# Design review: a minibinder against a Cytophagales RES domain-containing protein

The target was a RES domain-containing protein from Cytophagales.

Target sequence: MELFRITKTEFSQKLFAPGFSGRWNKSGEEVIYTASSRSLACLENLVHKRGLGETASFRTMVIYVPDNFAIEQVDLQGLPANWNQLSIFEVCQQLGSDWYQSKIKPMLKVPSAVIPDEFNYVINTNHPEFEKVKIIDILPFFFDKRFF

Starting binder sequence: RREEIRNARDQAKLAKRIYELVLEAYLNGGDVAAVYNGSMGFPADEYSPEELVEIARRAYERAVRKYRELLRQ

This is the structural model for those sequences.
């Protein structure tokens, strides 16, 4: 299956997992966040575009994952109603950390905080099957001016 | 092995670059979250500017340490 990530050009050329903490991982956990569609990847970038005054160039990374990859899914029904707010951010981080530390499944399917009925995928770069994950295309990406 | 060392070097260079961009935005009163999001591709609005600088610094230091350890083998 194909997954998507949109970054500045200089960060789009390799799968980069330096252990930055996020909603679904703790500091030091070497994961890669991807979106289920190009449109969702665009929306994940747009939520903080107020300060983007430069003409930075972006790329869409098309990331291949084998269709038979084991996927753990976070059930939205099992989350507090306000799971996408700061007060429960740590609940999401602990769920992701448990998945990461187990090393049983290479991928975690999570609800998007932006579009909750859509999914993002978190990939454990320390899982043995990570070597099968590939960037298969890197395409120019332009934000439509009407977004700003 | 040799590929592993090159990958660790490249990860450290990218982590350094992100730390430099995040730190520059912080020192200049810029939008640290926007710089972080553009580099990482996903939002980090749960963190303060100071926290984002610290996260980027720790990741850079961790990546350098991993690279140095691989070189010593």
């Amino acid at each position: 299956m194909e997954l998507f990530r949109i970054t500045k050009t200089e960060f789009s050329q390799k799968l980069f997992a330096p252990g930055f903490s996020g909603r679904w991982n703790k500091s030091g956990e070497e994961v890669i966040y991807t979106a289920s569609s190009r449109s969702l990847a665009c929306l994940e970038n747009l939520v903080h575009k107020r300060g983007l005054g430069e003409t930075a160039s972006f790329r869409t990374m098309v990331i291949y994952v084998p269709d038979n990859f084991a996927i753990e899914q976070v059930d939205l029904q099992g989350l507090p109603a306000n799971w996408n707010q700061l007060s429960i951010f740590e609940v999401c981080q602990q769920l992701g950390s448990d998945w990461y530390q187990s090393k049983i499944k290479p991928m975690l399917k999570v609800p998007s905080a932006v579009i909750p009925d859509e999914f993002n995928y978190v990939i454990n770069t320390n899982h043995p099957e990570f070597e099968k994950v590939k960037i298969i295309d890197i395409l120019p990406f332009f934000f439509d001016k009407r977004f700003f | 092995r040799r590929e592993e060392i090159r990958n660790a070097r490249d990860q450290a260079k990218l982590a350094k670059r992100i730390y430099e961009l995040v730190l520059e935005a912080y020192l200049n009163g810029g939008d640290v979250a926007a710089v972080y999001n553009g580099s990482m591709g996903f939002p980090a609005d749960e963190y303060s500017p100071e926290e984002l600088v610290e996260i980027a610094r720790r990741a850079y230091e961790r990546a350098v340490r991993k690279y140095r350890e691989l070189l010593r083998q």

Every structure and binding outcome described here came from computational prediction, and none from measurement.

## The binder's long loop

The first step replaced binder Pro43 with Leu. In this variant, the predicted interaction with the target was weakened. Proline, in the long loop between the binder's two helices, had rested against target Glu44 and Val47, whereas leucine only grazed target His48. The compact ring probably suited this surface and helped shape the loop. The starting design remained the parent sequence, the best so far and the basis for the next replacement.

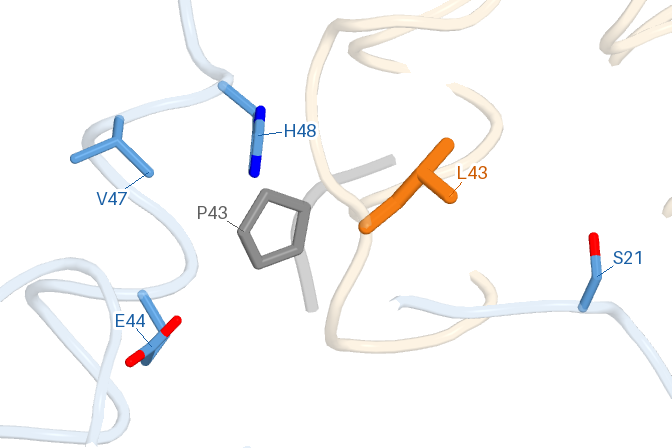
Binder Pro43 to Leu, with the old side chain in gray, the new one in orange, and target Ser21, Glu44, Val47 and His48 in blue. These views use one predicted model apiece and draw its polar contacts as dashes; the discussion ignores those that don't recur across predictions.

Once Met40 to Gly was introduced in the same loop, the design became a weaker binder in the prediction. The backbone still hydrogen bonded to target Arg5, but methionine's contact with target Phe20 disappeared. Binder Gly41 and Phe42 also lost contacts, although binder Tyr36 gained a hydrogen bond. In this arrangement of the loop, methionine seemed to provide useful nonpolar support, and it was retained.

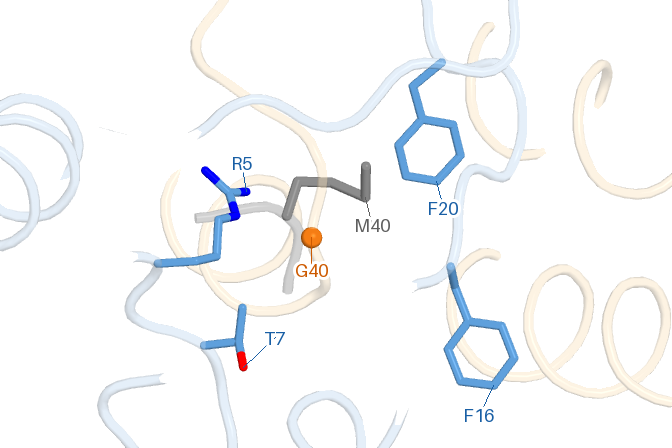
Binder Met40 to Gly, shown with target Arg5, Thr7, Phe16 and Phe20.

The complex formed by the target and the binder bearing Ala34 to Leu was predicted to be looser than with the parent sequence. This loop alanine had only brushed target His48 and Gly51, while leucine settled against target Lys49 and Leu52. The added contacts did not explain the decline, and alanine stayed.

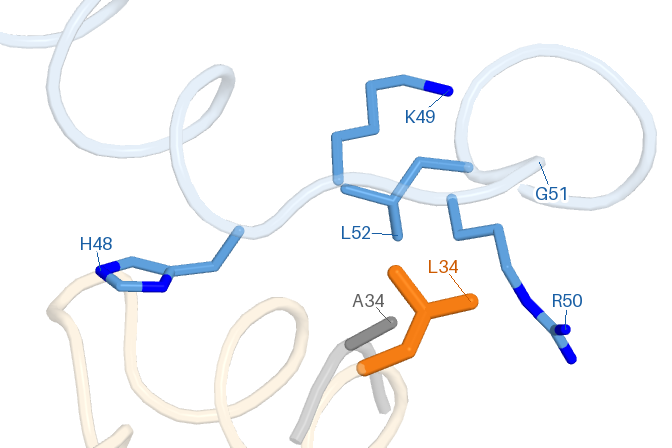
Binder Ala34 to Leu beside the target stretch from His48 to Leu52.

Against the target, the binder's Phe42 to Lys variant was computed to perform worse than the parent sequence. The ring had reached from the loop to target Tyr33, Thr34, Ala35, Glu44 and Asn120, and lysine kept only Tyr33. A flexible, charged chain was probably a poor substitute for a broad aromatic face, even with a new salt bridge between binder Asp45 and target Arg23. The replacement was dropped.

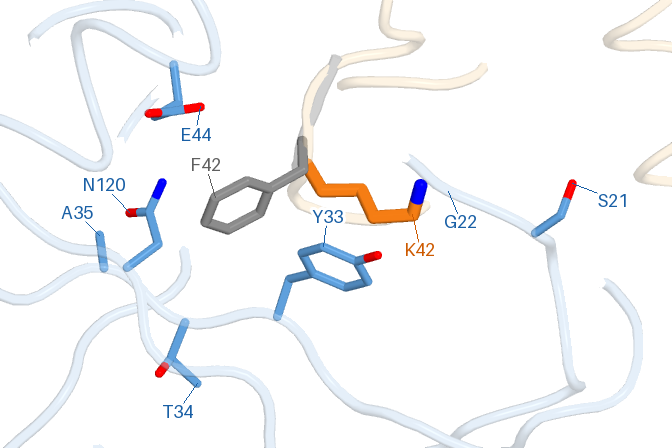
Binder Phe42 to Lys, with target residues including Tyr33, Thr34, Ala35, Glu44 and Asn120.

## The loop beside target Arg5 to Lys8

In the binder's Asn37 to Asp variant, the predicted interaction with the target was strengthened. Asparagine had lain against target His48. Aspartate instead hydrogen bonded to target Thr7 and the backbone of target Lys8, and rested against that lysine.

The binding pose shifted as well. Binder Asp31 formed a salt bridge with target Arg50, binder Ala33 met the same arginine, and binder Leu14 reached target Lys14, while binder Gly38 and Met40 gave up backbone hydrogen bonds. A carboxylate plausibly suited this basic region, though the gain may have belonged to the whole rearrangement. Asp37 entered the parent sequence.

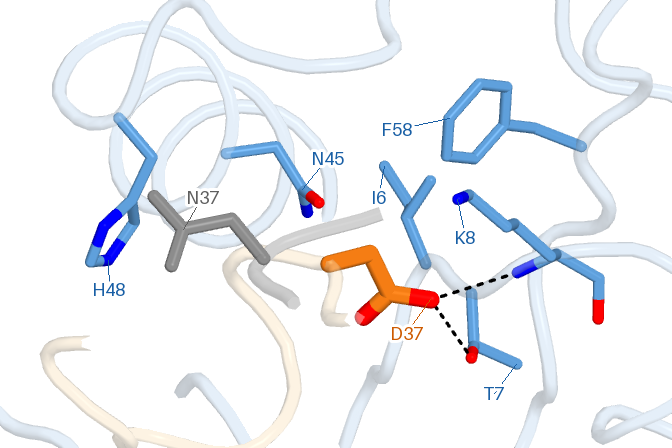
Binder Asn37 to Asp, with target residues including Thr7, Lys8 and His48.

Once Ser39 to Val was introduced in the loop, the design became a much weaker predicted binder. Serine had nestled against target Arg5 and Thr7, hydrogen bonding to Thr7 and to the backbone of target Ile6. Valine kept a backbone hydrogen bond to Arg5 but lay against target Phe11 and Phe20 in a shifted pose.

The effects reached the binder's first helix, where Gln11 lost its bond to target Leu15 and Ala15 lost contact with target Phe16. A branched side chain without a hydroxyl apparently could not occupy serine's small polar site. Serine was kept.

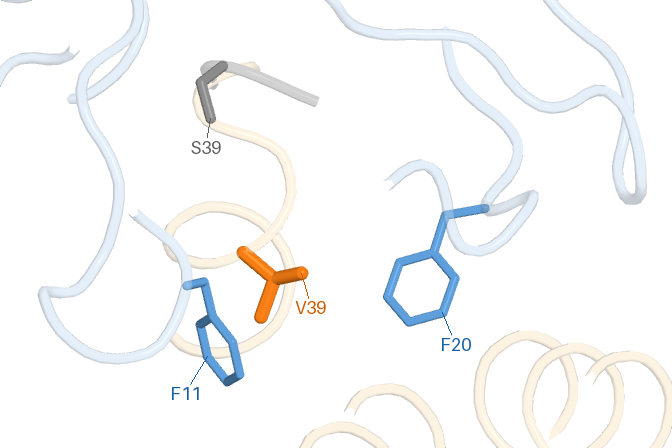
Binder Ser39 to Val with target Phe11 and Phe20, the old binder superimposed on the new pose.

With the binder bearing Ser39 to Ile, the modelled complex was likely far looser than with the parent sequence. Isoleucine made none of serine's hydrogen bonds and leaned on target Phe11. The pose moved again, and binder Gln11 lost its bonds to the backbone of target Leu15 and Ala17. New hydrogen bonds elsewhere in the loop evidently did not compensate, and the parent sequence stood.

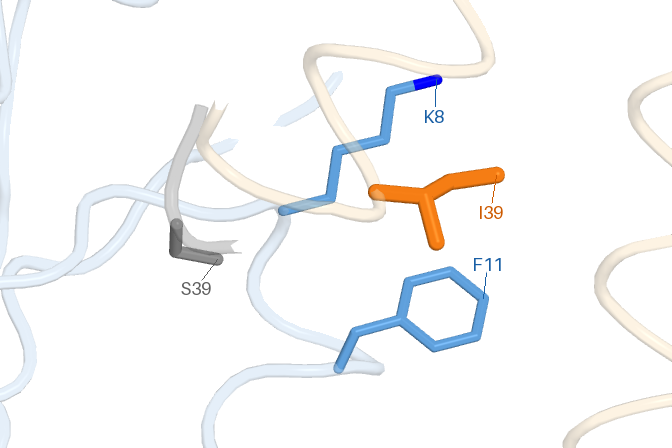
Binder Ser39 to Ile with target Lys8 and Phe11, the old binder superimposed on the new pose.

## The first helix and the target's phenylalanines

The binder's Ile18 to Phe variant was predicted to perform better against the target than the parent sequence. From the first helix, both side chains touched target Phe11, Phe16 and Phe20. Since the partners were unchanged, the larger ring probably filled this aromatic patch more completely. The gain came even though binder Arg17 lost contact with target Phe11 and binder Glu3 came close to the like charge of target Glu131. Phe18 was carried forward alongside Asp37.

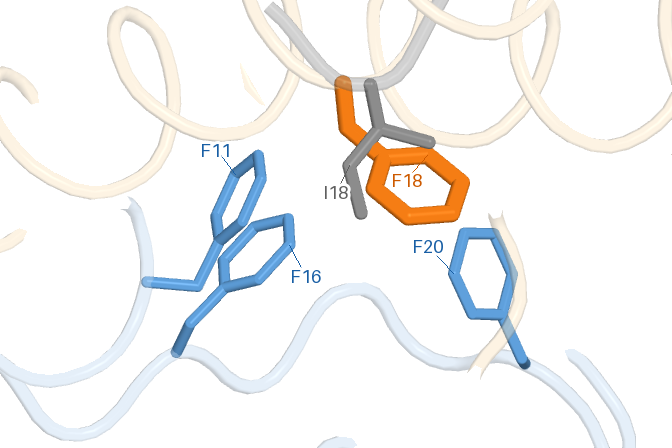
Binder Ile18 to Phe among target Phe11, Phe16 and Phe20.

## The loop near target Arg5 and Arg50

The next step tried binder Ser39 to Ile with Phe18 in place. In this variant, the predicted interaction was weakened. Serine had contacted target Arg5 and bonded to it through the backbone. Isoleucine, in a shifted pose, made a backbone hydrogen bond to target Thr7 and touched target Lys8 and Phe11, while the salt bridge from binder Asp31 to target Arg50 was lost.

Every branched replacement at this position had displaced the binder, suggesting that serine's small size mattered apart from its hydroxyl. Serine stayed.

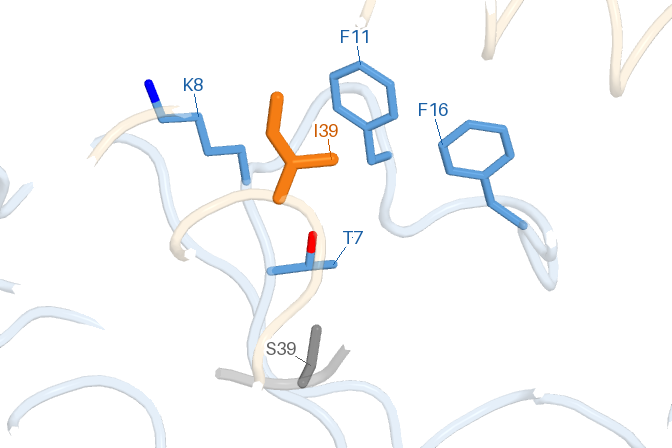
Binder Ser39 to Ile with target Thr7, Lys8, Phe11 and Phe16, the old binder superimposed on the new pose.

Once Asp45 to Glu was introduced in the loop, the design was expected to be neither a tighter nor a weaker binder. Either acid formed a salt bridge with target Arg50. That arginine gained hydrogen bonds to the backbone of binder Ala33 and Tyr36 but lost its bridge to binder Asp31, so the changes may have offset one another. Asp45 was retained.

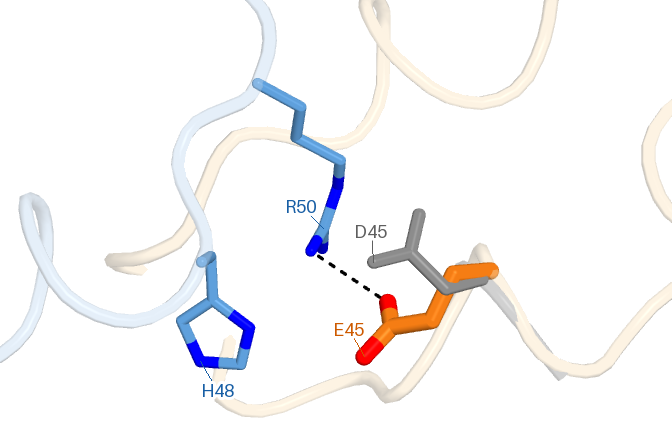
Binder Asp45 to Glu, shown with target His48 and Arg50.

The predicted complex with the binder bearing Ala33 to Lys was likely no different in strength from that of the parent sequence. Both loop residues lay against target Arg50. Placing a positive charge beside the arginine carried no evident net cost, even though the salt bridge from binder Asp31 disappeared again, which suggested that this bridge was dispensable. Lysine was not adopted.

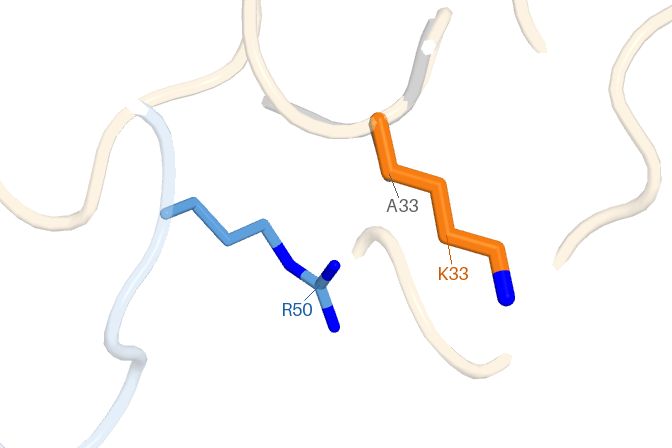
Binder Ala33 to Lys beside target Arg50.

## The second helix at target Pro18 and Phe20

Against the target, the binder's Ala59 to Val variant performed worse than the parent sequence in the prediction. In the second helix, both side chains met target Pro18 and Phe20, so the contacts alone gave no explanation. Valine may have crowded a closely fitting spot, and it is also less favorable in a helix than alanine. Ala59 remained.

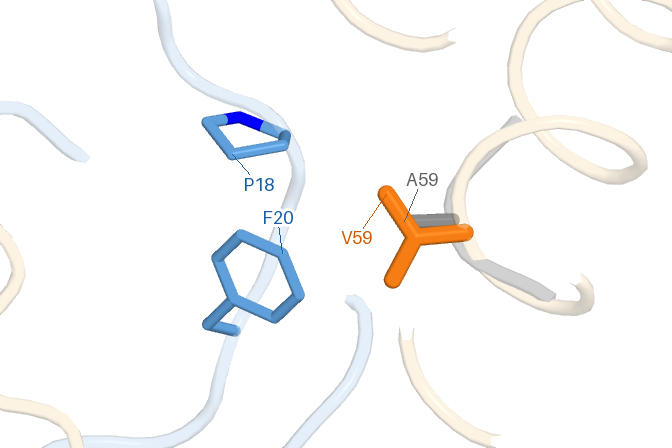
Binder Ala59 to Val, shown with target Pro18 and Phe20.

## The loop around target His48 to Leu52

In the binder's Ala34 to Ser variant, the predicted interaction with the target was preserved. Both loop residues touched target Arg50 and hydrogen bonded through their backbone to target Lys8. Such a bond needs no particular side chain, which may be why the hydroxyl added nothing. The parent sequence kept alanine.

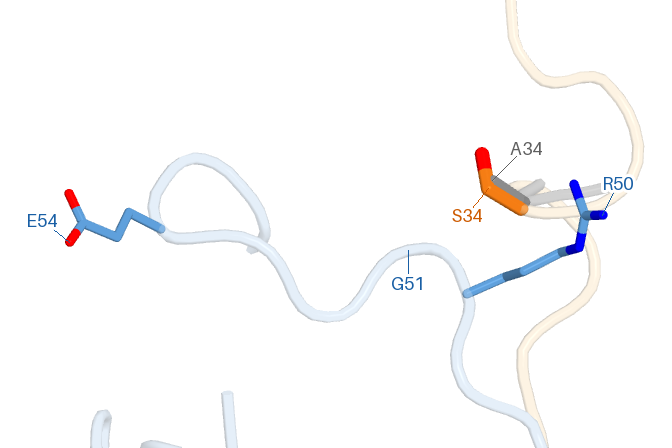
Binder Ala34 to Ser, shown with target Arg50, Gly51 and Glu54.

Once Asp37 to Asn was introduced, restoring the original loop residue, the binder was predicted to hold neither more tightly nor more weakly. Aspartate's hydrogen bonds to target Thr7 and Lys8 gave way to a bond with the backbone of target Arg50 and contacts with target Leu52 and Phe58. Binder Met40 also reached target Tyr33, Thr34 and Ala35.

With Phe18 present, the loop seemed to have another, comparably good arrangement, so aspartate's earlier advantage depended on context. Asp37 stayed because the reversal brought no gain.

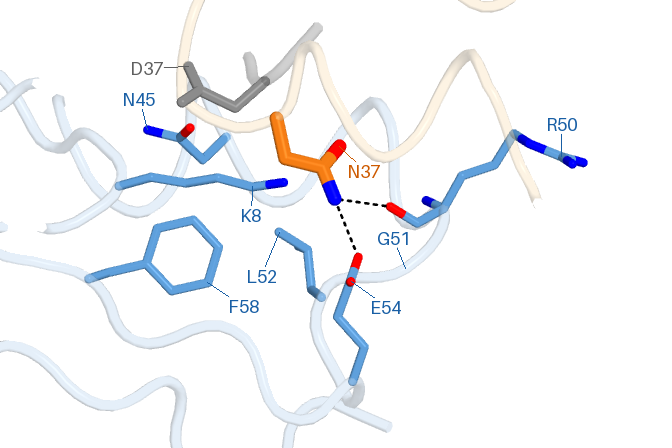
Binder Asp37 to Asn, with target residues including Lys8, Arg50, Leu52 and Phe58.

The complex formed with the binder bearing Pro43 to Trp was computed to be about as tight as with the parent sequence. By now this loop proline made only glancing contact with target Ser21. Tryptophan reached target His48 and Phe89, and the backbone of binder Gly38 and Phe42 gained hydrogen bonds. It was unclear why these additions brought no benefit, and proline was kept.

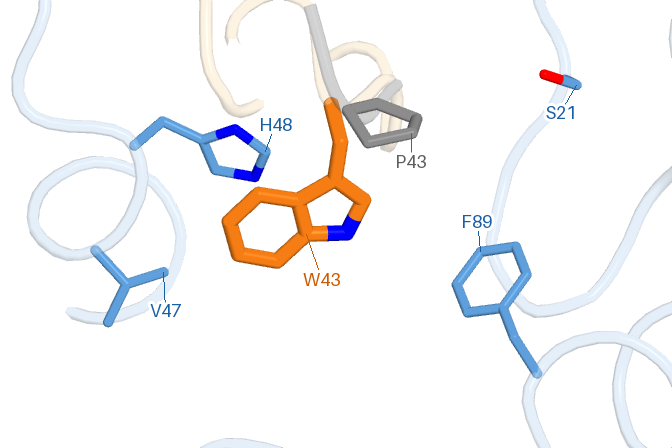
Binder Pro43 to Trp, shown with target Ser21, Val47, His48 and Phe89.

## The first helix at target Glu10

The binder's Arg17 to Lys variant was predicted to perform on par with the parent sequence. Arginine, in the first helix, had lain along target Glu10 and formed a salt bridge with it. Lysine lost the bridge but touched both target Glu10 and Phe11. The added nonpolar contact may have balanced the loss, or the bridge may have contributed little. Arg17 was retained.

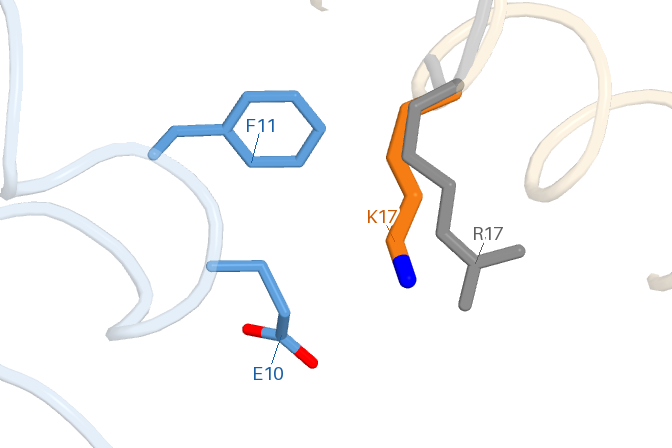
Binder Arg17 to Lys beside target Glu10 and Phe11.

## The loop near target Phe20 to Arg23

Binder Met40 to Gly was then tried on the parent sequence carrying Phe18 and Asp37. In this variant, the predicted interaction was strengthened. Methionine had touched target Phe16 and Phe20, whereas glycine formed a backbone-to-backbone hydrogen bond with target Arg23. Binder Asp37 lost its bond to target Lys8 and gained a salt bridge with target Arg5, and binder Ser39 now bonded to Arg5 through its side chain instead of its backbone.

Glycine's flexibility probably let the loop settle into these polar contacts. The same replacement had hurt the starting design, which had no aspartate at position 37 to pair with target Arg5 and no Phe18 to help cover the aromatic patch. Either difference could have mattered, and no variant separated them. Gly40 was carried forward.

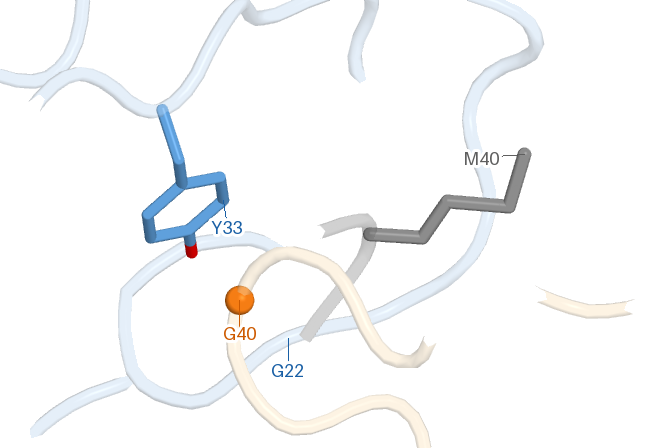
Binder Met40 to Gly with target Gly22 and Tyr33, the old binder superimposed on the new pose.

## The interface as a whole

The best design combined Ile18 to Phe, Asn37 to Asp and Met40 to Gly. It was predicted to bind far better than the starting design, and its interface was modelled with confidence.

Final binder sequence: RREEIRNARDQAKLAKRFYELVLEAYLNGGDVAAVYDGSGGFPADEYSPEELVEIARRAYERAVRKYRELLRQ

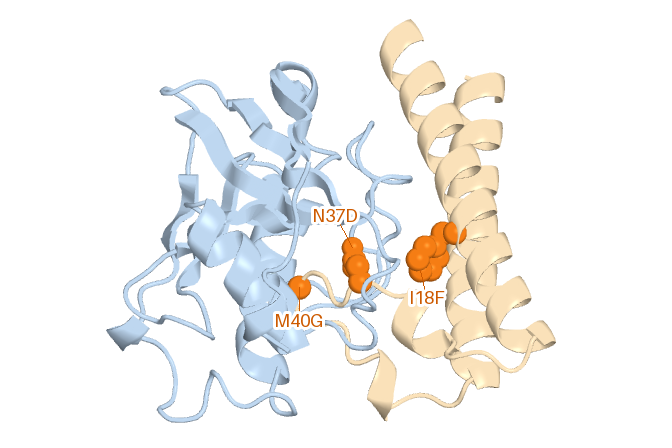
The whole final complex, with the target in pale blue, the binder in pale orange and the side chains that differ from the start as orange spheres.

The predictions favored a binder that covered target Phe11, Phe16 and Phe20 with nonpolar side chains. An aromatic ring was preferred to isoleucine at binder position 18, and binder Leu14, Ala15, Leu21, Tyr36, Phe42, Ile55 and Ala59 completed the cover. Around it, binder Gln11 and Arg62 bonded to the target's backbone, while binder Asp10 and Lys66 paired with target Lys14 and Glu30, respectively. These polar contacts appeared in both the starting and final designs but were never tested by replacement.

In the binder's loop, the predictions favored small or polar residues in combination: serine at 39, and glycine at 40 once Phe18 and Asp37 were present, with the aspartate facing target Arg5. Either acid served at binder position 45 opposite target Arg50, as did arginine or lysine at 17 opposite target Glu10.

The binder replacements to avoid were valine or isoleucine at 39 and valine at 59, along with leucine at 34 or 43 and lysine at 42 in the starting pose. Added bulk in the loop never improved predicted binding, and the predictions favored reassessing a loop replacement whenever the pose or the surrounding sequence had changed.